# Reshaping an antibody Fv against a DUF2442 domain

Target, a bacterial DUF2442 domain-containing protein: MFYKIKNVNLLSEYNLLIEFQNNVKKIYDVKPLIEKYSSFKDLINIKGLFKQVKIDKGGYGISWNDNIDLSCNTLWNEGRLI

Starting antibody Fv: VH: QVQLVQSGAEVKKPGASVKVSCKAFGYTFTSYFMHWVRQAPGQGLEWVGWIIITVGYTNYAQKFQGRVTMTRDTSISTAYMELSRLRSDDTAVYYCARGLPGGSGMFSPGYWGQGTMVTVSS VL: DIQMTQSPSSVSASVGDRVTIACRASQSVGNELNWYQQRPGKAPQLLIYAATNLQSGVPSRFSGSGSGTDFTLTINSLQPEDFATYYCQQSYYYLTTFGGGTKLEIK

In silico complex, binder last:
Amino acid sequence: MFYKIKNVNLLSEYNLLIEFQNNVKKIYDVKPLIEKYSSFKDLINIKGLFKQVKIDKGGYGISWNDNIDLSCNTLWNEGRLI
Amino acid sequence: QVQLVQSGAEVKKPGASVKVSCKAFGYTFTSYFMHWVRQAPGQGLEWVGWIIITVGYTNYAQKFQGRVTMTRDTSISTAYMELSRLRSDDTAVYYCARGLPGGSGMFSPGYWGQGTMVTVSS
Amino acid sequence: DIQMTQSPSSVSASVGDRVTIACRASQSVGNELNWYQQRPGKAPQLLIYAATNLQSGVPSRFSGSGSGTDFTLTINSLQPEDFATYYCQQSYYYLTTFGGGTKLEIK
């Protein structure tokens, strides 16, 4: 698979800029997940947590903590090409 | 309140370059796209491109590819557009505009600067 | 690129009239279509986003409709301040584009 994650950056209103190892860039909106899933609500409710996003070892996903993560497949398939 | 203040009018000769600035107030500068849009006298709006402020990534309309460069200086909350190899049909008002927040909003110019007239004449 | 075609290019109308302005995209843009108002000598202002949503402060006499390729801006009970040029703009593709504009003039 050619969509391991190279970079993640924050944009407004819980959006992420994702750059993949193949240099494709996508924007991912986390707000729908925050509204739908209680674990994701912590991204709003815990001050500073959203900013703590990190790329998982090997580039297969991103995580905010042990309970909140997104796979590279989700980011690739649901992210918006730019 | 969101405010974008642009640099003053410019008069240039064909073949020169122009660099327009856009200073941002009232929001987190790094969290948004900045669009540039131009309008020739008596004509419609023409999208020039955008820059993602936090990382400096740009996309330009094909017409401007190779002649336009968009940059920013986050220490002074200012975006720039430079257009090179000017010709008379580049005479226009150049606007900066902050993108809307959120997914579909990023590609939408939302809040506009006052415009900068650039006149290219011999 | 996605080409945006507006019609008519101009329209004359009287205060109190209902006016409609059309915008057609060369391919589907879903609901990701915006409308802008530009008064003479002024910067454009966002009027409607995502086809149907009024920007804050926009009077309810403005409405947007459509999806896919065909979109309409409607102004009910035209007011003197509504005489301006209107642009559609697609925000579906990252290389965004504007329509050619529709000038609304007083009859």
């Amino acid at each position: 698979m050619f969509y391991k994650i190279k970079n993640v950056n924050l944009l407004s209103e819980y959006n992420l800029l994702i750059e993949f190892q193949n240099n494709v860039k996508k924007i991912y909106d986390v707000k729908p997940l925050i509204e739908k899933y209680s674990s994701f609500k912590d991204l709003i409710n815990i001050k500073g947590l959203f900013k703590q996003v990190k790329i998982d070892k090997g580039g297969y996903g991103i995580s905010w903590n042990d309970n909140i993560d997104l796979s590279c497949n989700t980011l690739w398939n649901e992210g918006r090409l730019i | 309140q969101v405010q974008l203040v642009q640099s003053g009018a410019e008069v240039k000769k064909p073949g020169a370059s122009v660099k327009v600035s856009c200073k941002a107030f009232g929001y987190t500068f790094t969290s948004y796209f900045m669009h540039w849009v131009r309008q020739a006298p008596g004509q419609g709006l023409e999208w020039v491109g955008w820059i993602i402020i936090t990382v400096g990534y740009t996309n330009y309309a094909q017409k401007f590819q190779g002649r336009v460069t968009m940059t920013r200086d986050t220490s002074i909350s200012t975006a720039y557009m430079e257009l090179s190899r000017l010709r008379s049909d580049d005479t226009a008002v150049y606007y900066c505009a902050r993108g809307l927040p959120g997914g579909s909003g990023m590609f939408s110019p939302g809040y506009w600067g006052q415009g900068t007239m650039v006149t290219v004449s011999s | 690129d996605i080409q945006m075609t507006q019609s008519p290019s101009s329209v004359s109308a009287s205060v109190g009239d209902r006016v409609t302005i059309a915008c057609r995209a060369s391919q589907s843009v879903g609901n990701e279509l915006n409308w802008y108002q530009q008064r003479p000598g002024k910067a454009p202002q966002l009027l409607i986003y995502a086809a149907t949503n009024l920007q804050s402060g926009v009077p309810s006499r403005f409405s947007g409709s459509g999806s896919g390729t065909d979109f309409t801006l409607t102004i009910n009970s035209l007011q003197p301040e509504d005489f301006a040029t209107y642009y559609c703009q697609q925000s579906y593709y990252y290389l965004t584009t504007f329509g050619g504009g529709t000038k609304l003039e007083i009859k």

The prefixes H: and L: mark the antibody's heavy and light chains, unprefixed residues belong to the target, and numbering is sequential along each chain. All structures and binding effects were computed rather than measured, so read them as predictions.

The site spanned strands and loops. On the strands, H:Phe33 lay against Ile27, H:Ile52 against Leu17, H:Val55 against Asn9 and Leu17, and H:Tyr57 against Lys25, while H:Ser31 shared a backbone hydrogen bond with Ser12. In the loops, H:Pro101 met Glu13, H:Phe107 met Arg80 and Ile82, and L:Glu32 formed a salt bridge with Arg80.

## Trial 1

For the H:Ile52→Met, H:Tyr57→Glu and H:Ser104→Glu variant, predicted binding strength fell below that of the starting design, which remained the running best. H:Met52 kept Leu17 and reached Ile82, which H:Trp50 lost. H:Glu57 traded packing against Lys25 for a salt bridge. Where the serine had grazed Arg80, H:Glu104 sat near Asp29, and repulsion between the acids may have contributed.

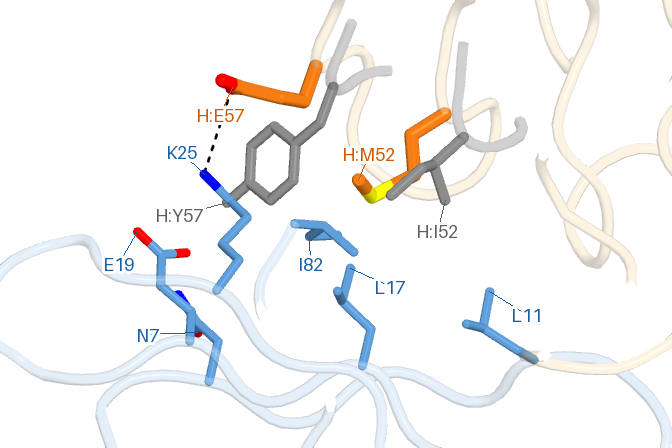
H:Ile52→Met and H:Tyr57→Glu with Leu17, Lys25 and Ile82, showing old side chains in gray, new ones in orange and target residues in blue. Each close-up shows one of several predicted models, with close polar atoms joined by dashes; a bond that most other predictions lack is treated as absent in the text.

## Trial 2

The H:Ile52→Gly, H:Val55→Glu and H:Phe107→Asn variant was predicted to bind far more weakly than the running best. No reliable complex emerged, so its contacts were unknown. The original residues had covered Asn9, Leu17, Arg80 and Ile82, and removing so much nonpolar surface plausibly undermined the fit.

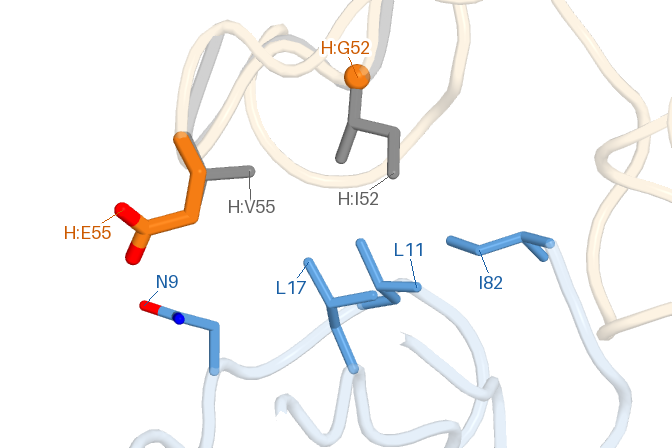
H:Val55→Glu and H:Ile52→Gly, overlaid on the earlier design's pose, with Asn9, Leu11, Leu17 and Ile82.

## Trial 3

After H:Trp50→Arg and H:Gly103→Ala, the binder was expected to hold more loosely. H:Arg50 only skimmed Ile82, where the tryptophan had packed, although H:Phe33 and H:Ile52 picked up that residue. H:Ala103 firmed up a faint contact with Asp29. A charge beside nonpolar Ile82 may have outweighed these additions.

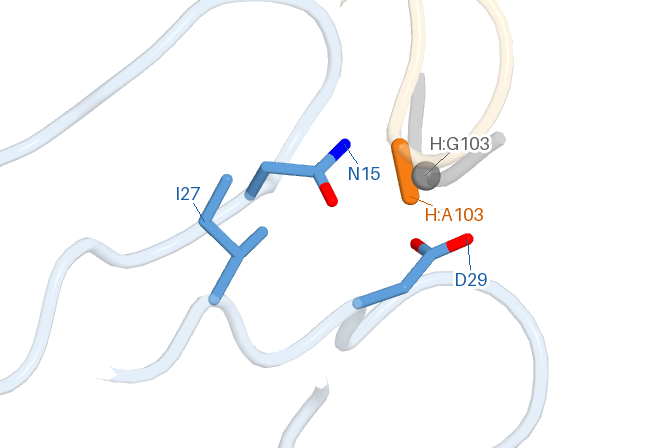
H:Gly103→Ala with Asn15, Ile27 and Asp29.

## Trial 4

For the H:Tyr32→His, H:Gly103→Asp and L:Ser91→Phe variant, computed binding strength shrank sharply. H:His32 largely lost the tyrosine's contact with Ser12, and H:Asp103 pressed against Asp29, a probably repulsive pairing. L:Phe91 kept the hydrogen bond to Arg80, which came from its backbone.

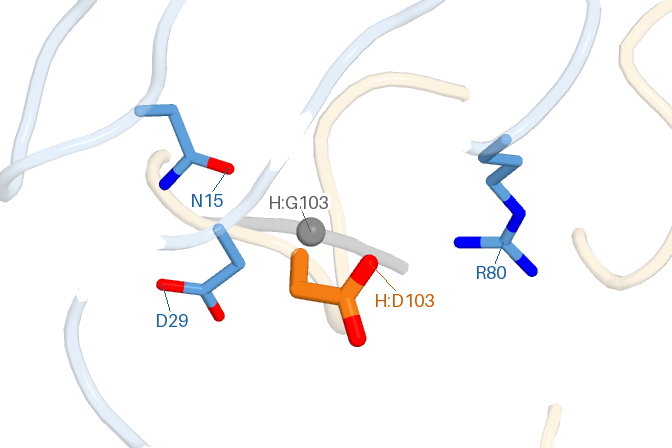
H:Gly103→Asp with Asn15, Asp29 and Arg80.

## Trial 5

The H:Tyr57→Asp and H:Pro101→Arg variant had weaker modelled binding than the running best. H:Asp57 stayed against Lys25 and added a salt bridge, but H:Arg101 gave up the proline's packing against Glu13, and L:Ser91 lost its bond to Arg80. Placing an arginine near a glutamate had not been enough to pair them.

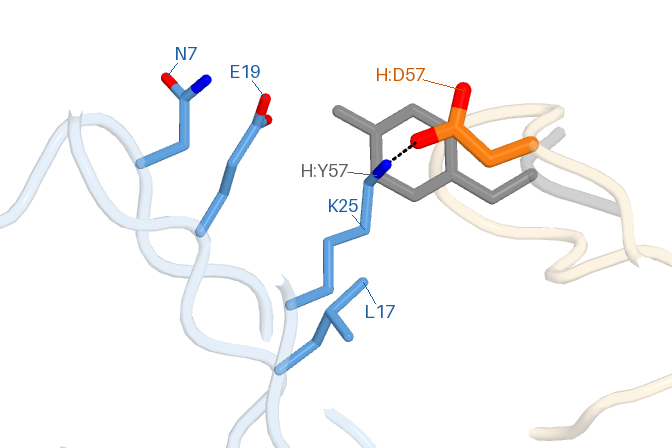
H:Tyr57→Asp with Leu17, Glu19 and Lys25.

## Trial 6

After H:Thr54→Val and L:Gly30→Ser, the binder was predicted to bind tighter and became the running best. The threonine had only brushed Asn9, Leu10 and Leu11, whereas valine, with a methyl replacing the hydroxyl, settled against Asn9. L:Ser30, like the glycine, made no lasting contact. Elsewhere, H:Ser104 gained packing and a hydrogen bond with Arg80, while L:Ser91 released Arg80 and H:Trp50 released Ile82. Either mutation could have been responsible.

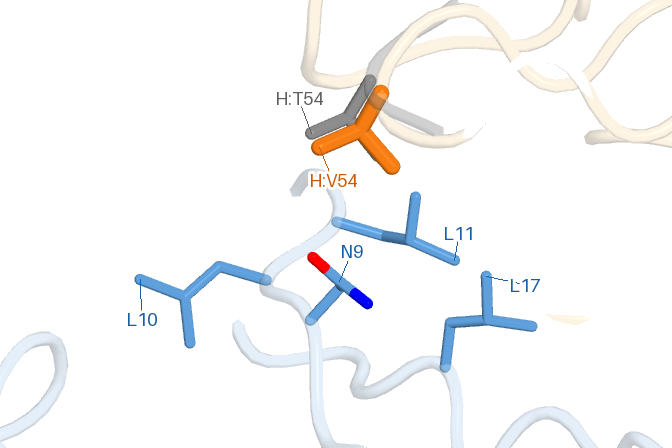
H:Thr54→Val with Asn9, Leu10, Leu11 and Leu17.

## Trial 7

For the H:Val54→Ile, H:Phe107→Thr and L:Tyr92→Asp variant, predicted binding strength dropped steeply. H:Ile54 still met Asn9. H:Thr107 replaced the ring's packing against Arg80 and Ile82 with a hydrogen bond to Arg80. H:Gly103 also bonded to that arginine, but L:Asp92 and H:Ser104 no longer did. The new polar contacts apparently could not replace two aromatic rings.

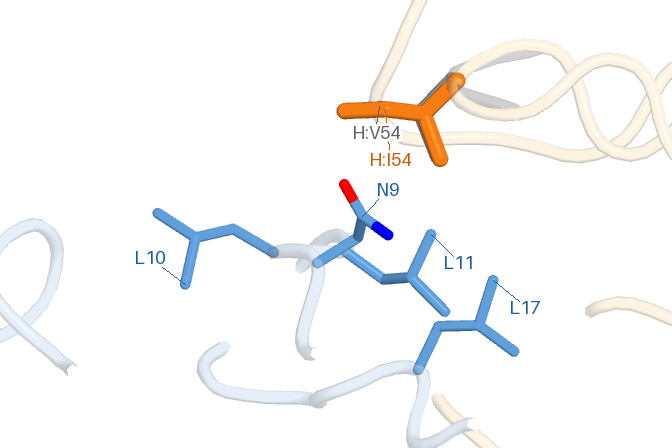
H:Val54→Ile with Asn9, Leu10, Leu11 and Leu17.

## Trial 8

The H:Ile52→Tyr, H:Gly103→Gln and H:Ser104→Glu variant was computed to bind more weakly than the running best. The antibody docked differently: H:Tyr52 left Leu17 for Tyr14, Lys31 and Ile44, H:Gln103 left Asn15 for Tyr14 and Phe50, and H:Glu104 left Arg80 for Lys47. The three larger side chains may not have fitted the original site together.

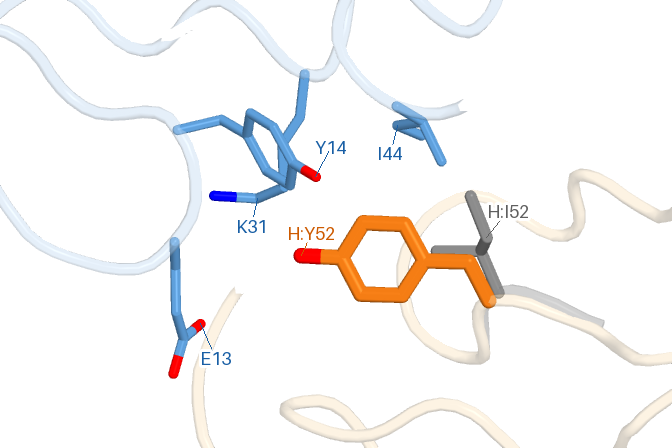
H:Ile52→Tyr with Tyr14, Lys31 and Ile44, the old binder overlaid on the new pose.

## Trial 9

After H:Tyr32→Thr, H:Pro101→Lys and H:Gly103→Leu, the binder was expected to bind more loosely. H:Lys101 kept Glu13 and added Ser12, and H:Leu103 exchanged a backbone bond to Asn15 for packing against Ile27, Asp29 and Arg80. However, H:Thr32 and H:Ser31 no longer rested against Ser12, and H:Ser104 released Arg80, losses that perhaps mattered more.

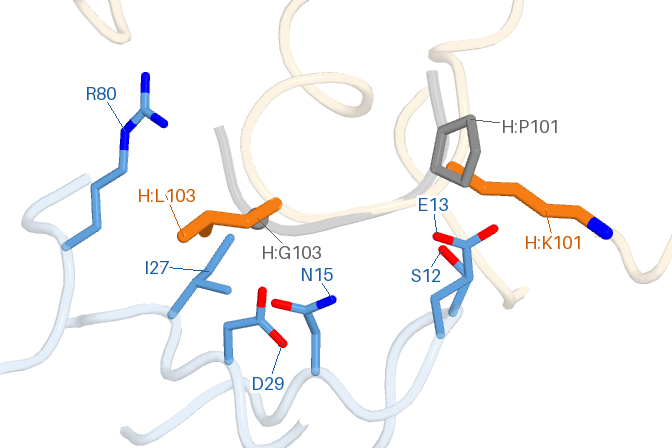
H:Gly103→Leu and H:Pro101→Lys with Ser12, Glu13, Ile27, Asp29 and Arg80.

## Trial 10

For the H:Phe33→His and H:Val55→Tyr variant, modelled binding strength shrank greatly. H:Tyr55 kept Leu17, added Asn9 and Leu11, and hydrogen-bonded to the Leu10 backbone. Yet the more polar H:His33 scarcely reached Ile27, H:Ser31 lost Ser12, and H:Val54 lost Asn9. One well-connected side chain seemingly could not offset losses across the site.

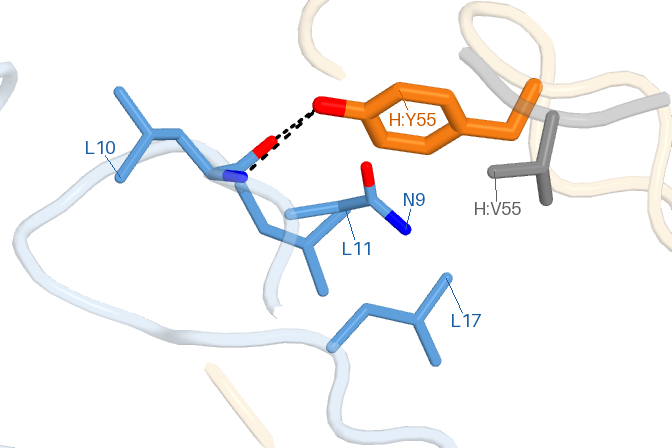
H:Val55→Tyr with Asn9, Leu10, Leu11 and Leu17.

## Trial 11

The H:Phe33→Glu and L:Tyr92→Ala variant was predicted to bind far more weakly than the running best. Its placement was too uncertain to assign contacts. The phenylalanine had covered Ile27, probably a poor partner for a carboxylate, and the tyrosine's ring may have helped position its backbone for bonding to Arg80.

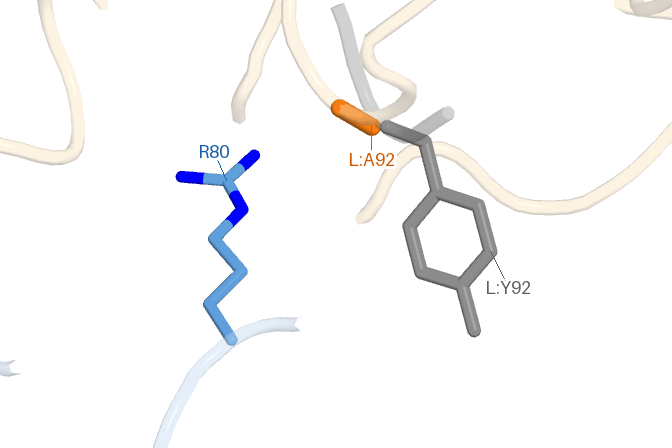
L:Tyr92→Ala with Arg80.

## Trial 12

After H:Phe33→Ala and H:Gly102→Gln, the binder was expected to hold much more loosely. H:Ala33 fell short of Ile27, and H:Gln102 lost the glycine's backbone bond to Ser12, merely grazing Asn15. A new bond from H:Pro101 to Ser12 and extra packing around Ile82 apparently did not compensate.

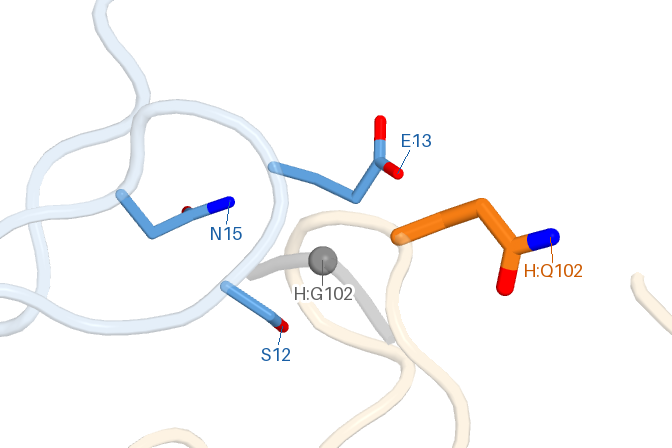
H:Gly102→Gln with Ser12, Glu13 and Asn15.

## Trial 13

For the H:Val54→Ala, H:Gly103→Ile and L:Tyr92→Trp variant, predicted binding strength stayed about level, and the running best was retained. H:Ile103 traded the Asn15 bond for one to Arg80 and lay against Ile27, Asp29 and Arg80. L:Trp92 preserved its backbone bond to Arg80, and Ile82 gained partners. Meanwhile H:Ala54 lost Asn9, and H:Ser31 and H:Tyr32 lost Ser12, so gains and losses may have cancelled.

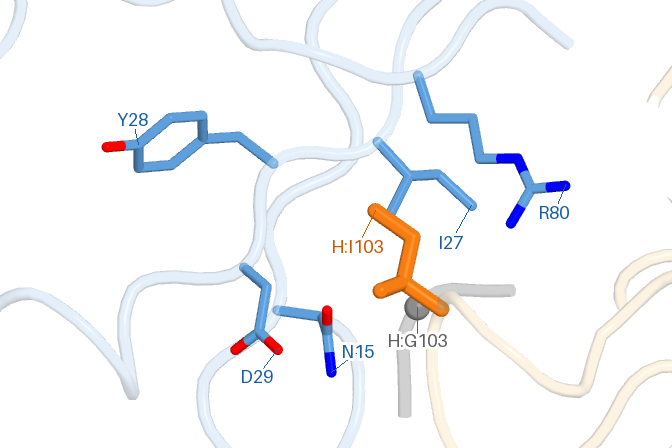
H:Gly103→Ile with Asn15, Ile27, Asp29 and Arg80.

## Trial 14

The H:Phe107→Tyr, L:Val29→Ile and L:Tyr94→Arg variant was computed to bind tighter than the running best and replaced it. H:Tyr107 only skimmed Arg80 and Ile82, L:Arg94 likewise eased away from Ile82, and L:Ile29 remained off the interface. Elsewhere, H:Tyr57 gained packing and a hydrogen bond with Glu19, H:Met106 shifted from Leu11 to Ile27, and H:Ser104 released Arg80. The mutated residues' own contacts did not explain the gain.

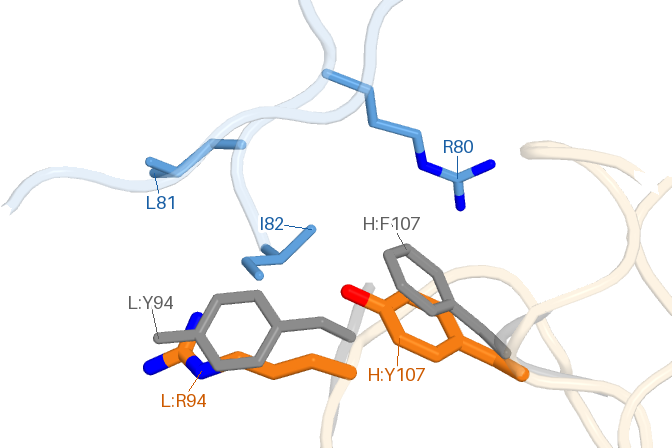
H:Phe107→Tyr and L:Tyr94→Arg with Arg80, Leu81 and Ile82.

## Trial 15

After H:Val55→Gln and H:Gly102→Gln, the binder was predicted to bind far more loosely, with no dependable docked structure. The valine had rested against Asn9 and Leu17, and the glycine had bonded to Ser12. Long polar side chains may have spoiled the compact packing, a loop shape that needed glycine, or both.

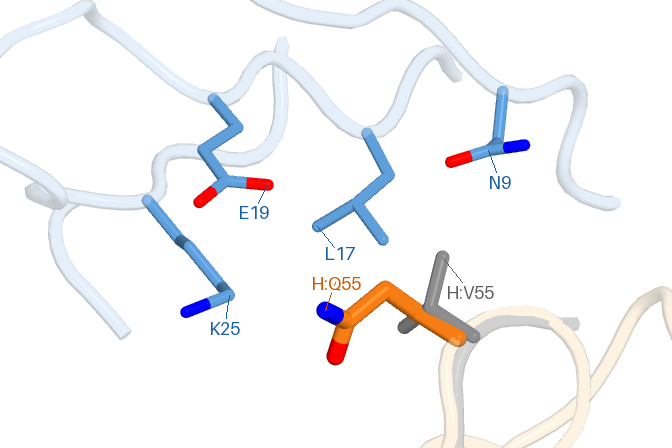
H:Val55→Gln with Asn9, Leu17, Glu19 and Lys25.

## Trial 16

For the H:Ile52→Leu, H:Gly99→Ser and L:Thr96→Val variant, predicted binding strength grew, making it the running best. H:Leu52 kept Leu17 with a side chain of equal size but different branching. Neither of the other positions made lasting target contact before or after. H:Tyr57 exchanged Glu19 for Ile82, and H:Val55 lost Asn9. A subtly better fit or loop support was possible, but the contacts left the cause open.

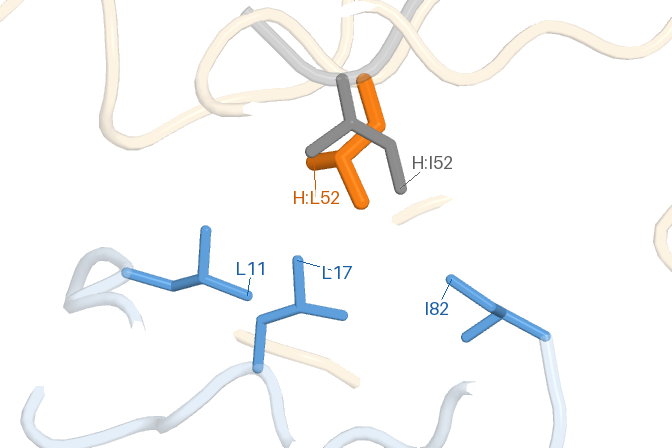
H:Ile52→Leu with Leu11, Leu17 and Ile82.

## What the target wants from a binder

The best design combined the mutations of trials 6, 14 and 16. It had a confidently modelled interface and was predicted to bind far better than the start.

Final design: VH: QVQLVQSGAEVKKPGASVKVSCKAFGYTFTSYFMHWVRQAPGQGLEWVGWILIVVGYTNYAQKFQGRVTMTRDTSISTAYMELSRLRSDDTAVYYCARSLPGGSGMYSPGYWGQGTMVTVSS VL: DIQMTQSPSSVSASVGDRVTIACRASQSISNELNWYQQRPGKAPQLLIYAATNLQSGVPSRFSGSGSGTDFTLTINSLQPEDFATYYCQQSYYRLVTFGGGTKLEIK

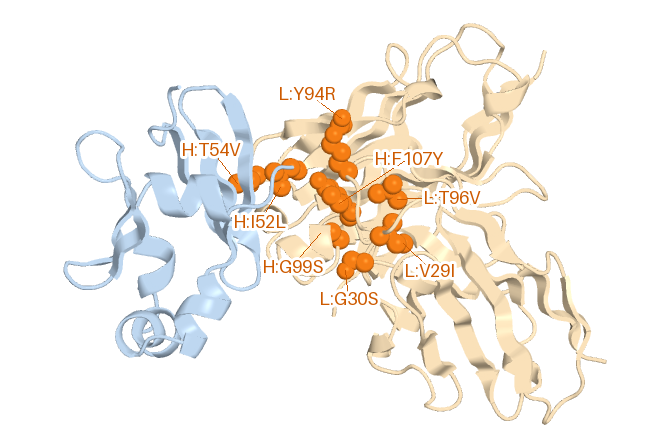
The whole final complex, with the target in pale blue, the binder in pale orange and side chains that differ from the start as orange spheres.

Because mutations always came in groups, each positional preference is an inference. Over the strands, the predictions favored nonpolar side chains of matched size: H:Phe33 on Ile27, H:Leu52 and H:Val55 on Leu17, and H:Val54 on Asn9, with aromatic H:Tyr57 spanning Lys25 and Ile82.

Around Ser12, Glu13 and Asn15, they favored keeping H:Tyr32 and H:Pro101 for packing, and H:Ser31, H:Gly102 and H:Gly103 for backbone hydrogen bonds, although H:Ile103 was tolerated in one combination. Arg80 was held by acidic L:Glu32, the L:Tyr92 backbone and nonpolar H:Met106, which also covered Ile82. Variants with aromatic residues at H:107 and L:92 fared best, even though H:Tyr107 made little direct contact.

The predictions argued against replacing H:Phe33, H:Val55 or H:Gly102, placing acids near Asp29, and trading the H:Tyr57 ring for a salt bridge. Overall, they favored mostly conservative changes that kept Ser12, the Leu17 and Ile27 patch, and Arg80 engaged together.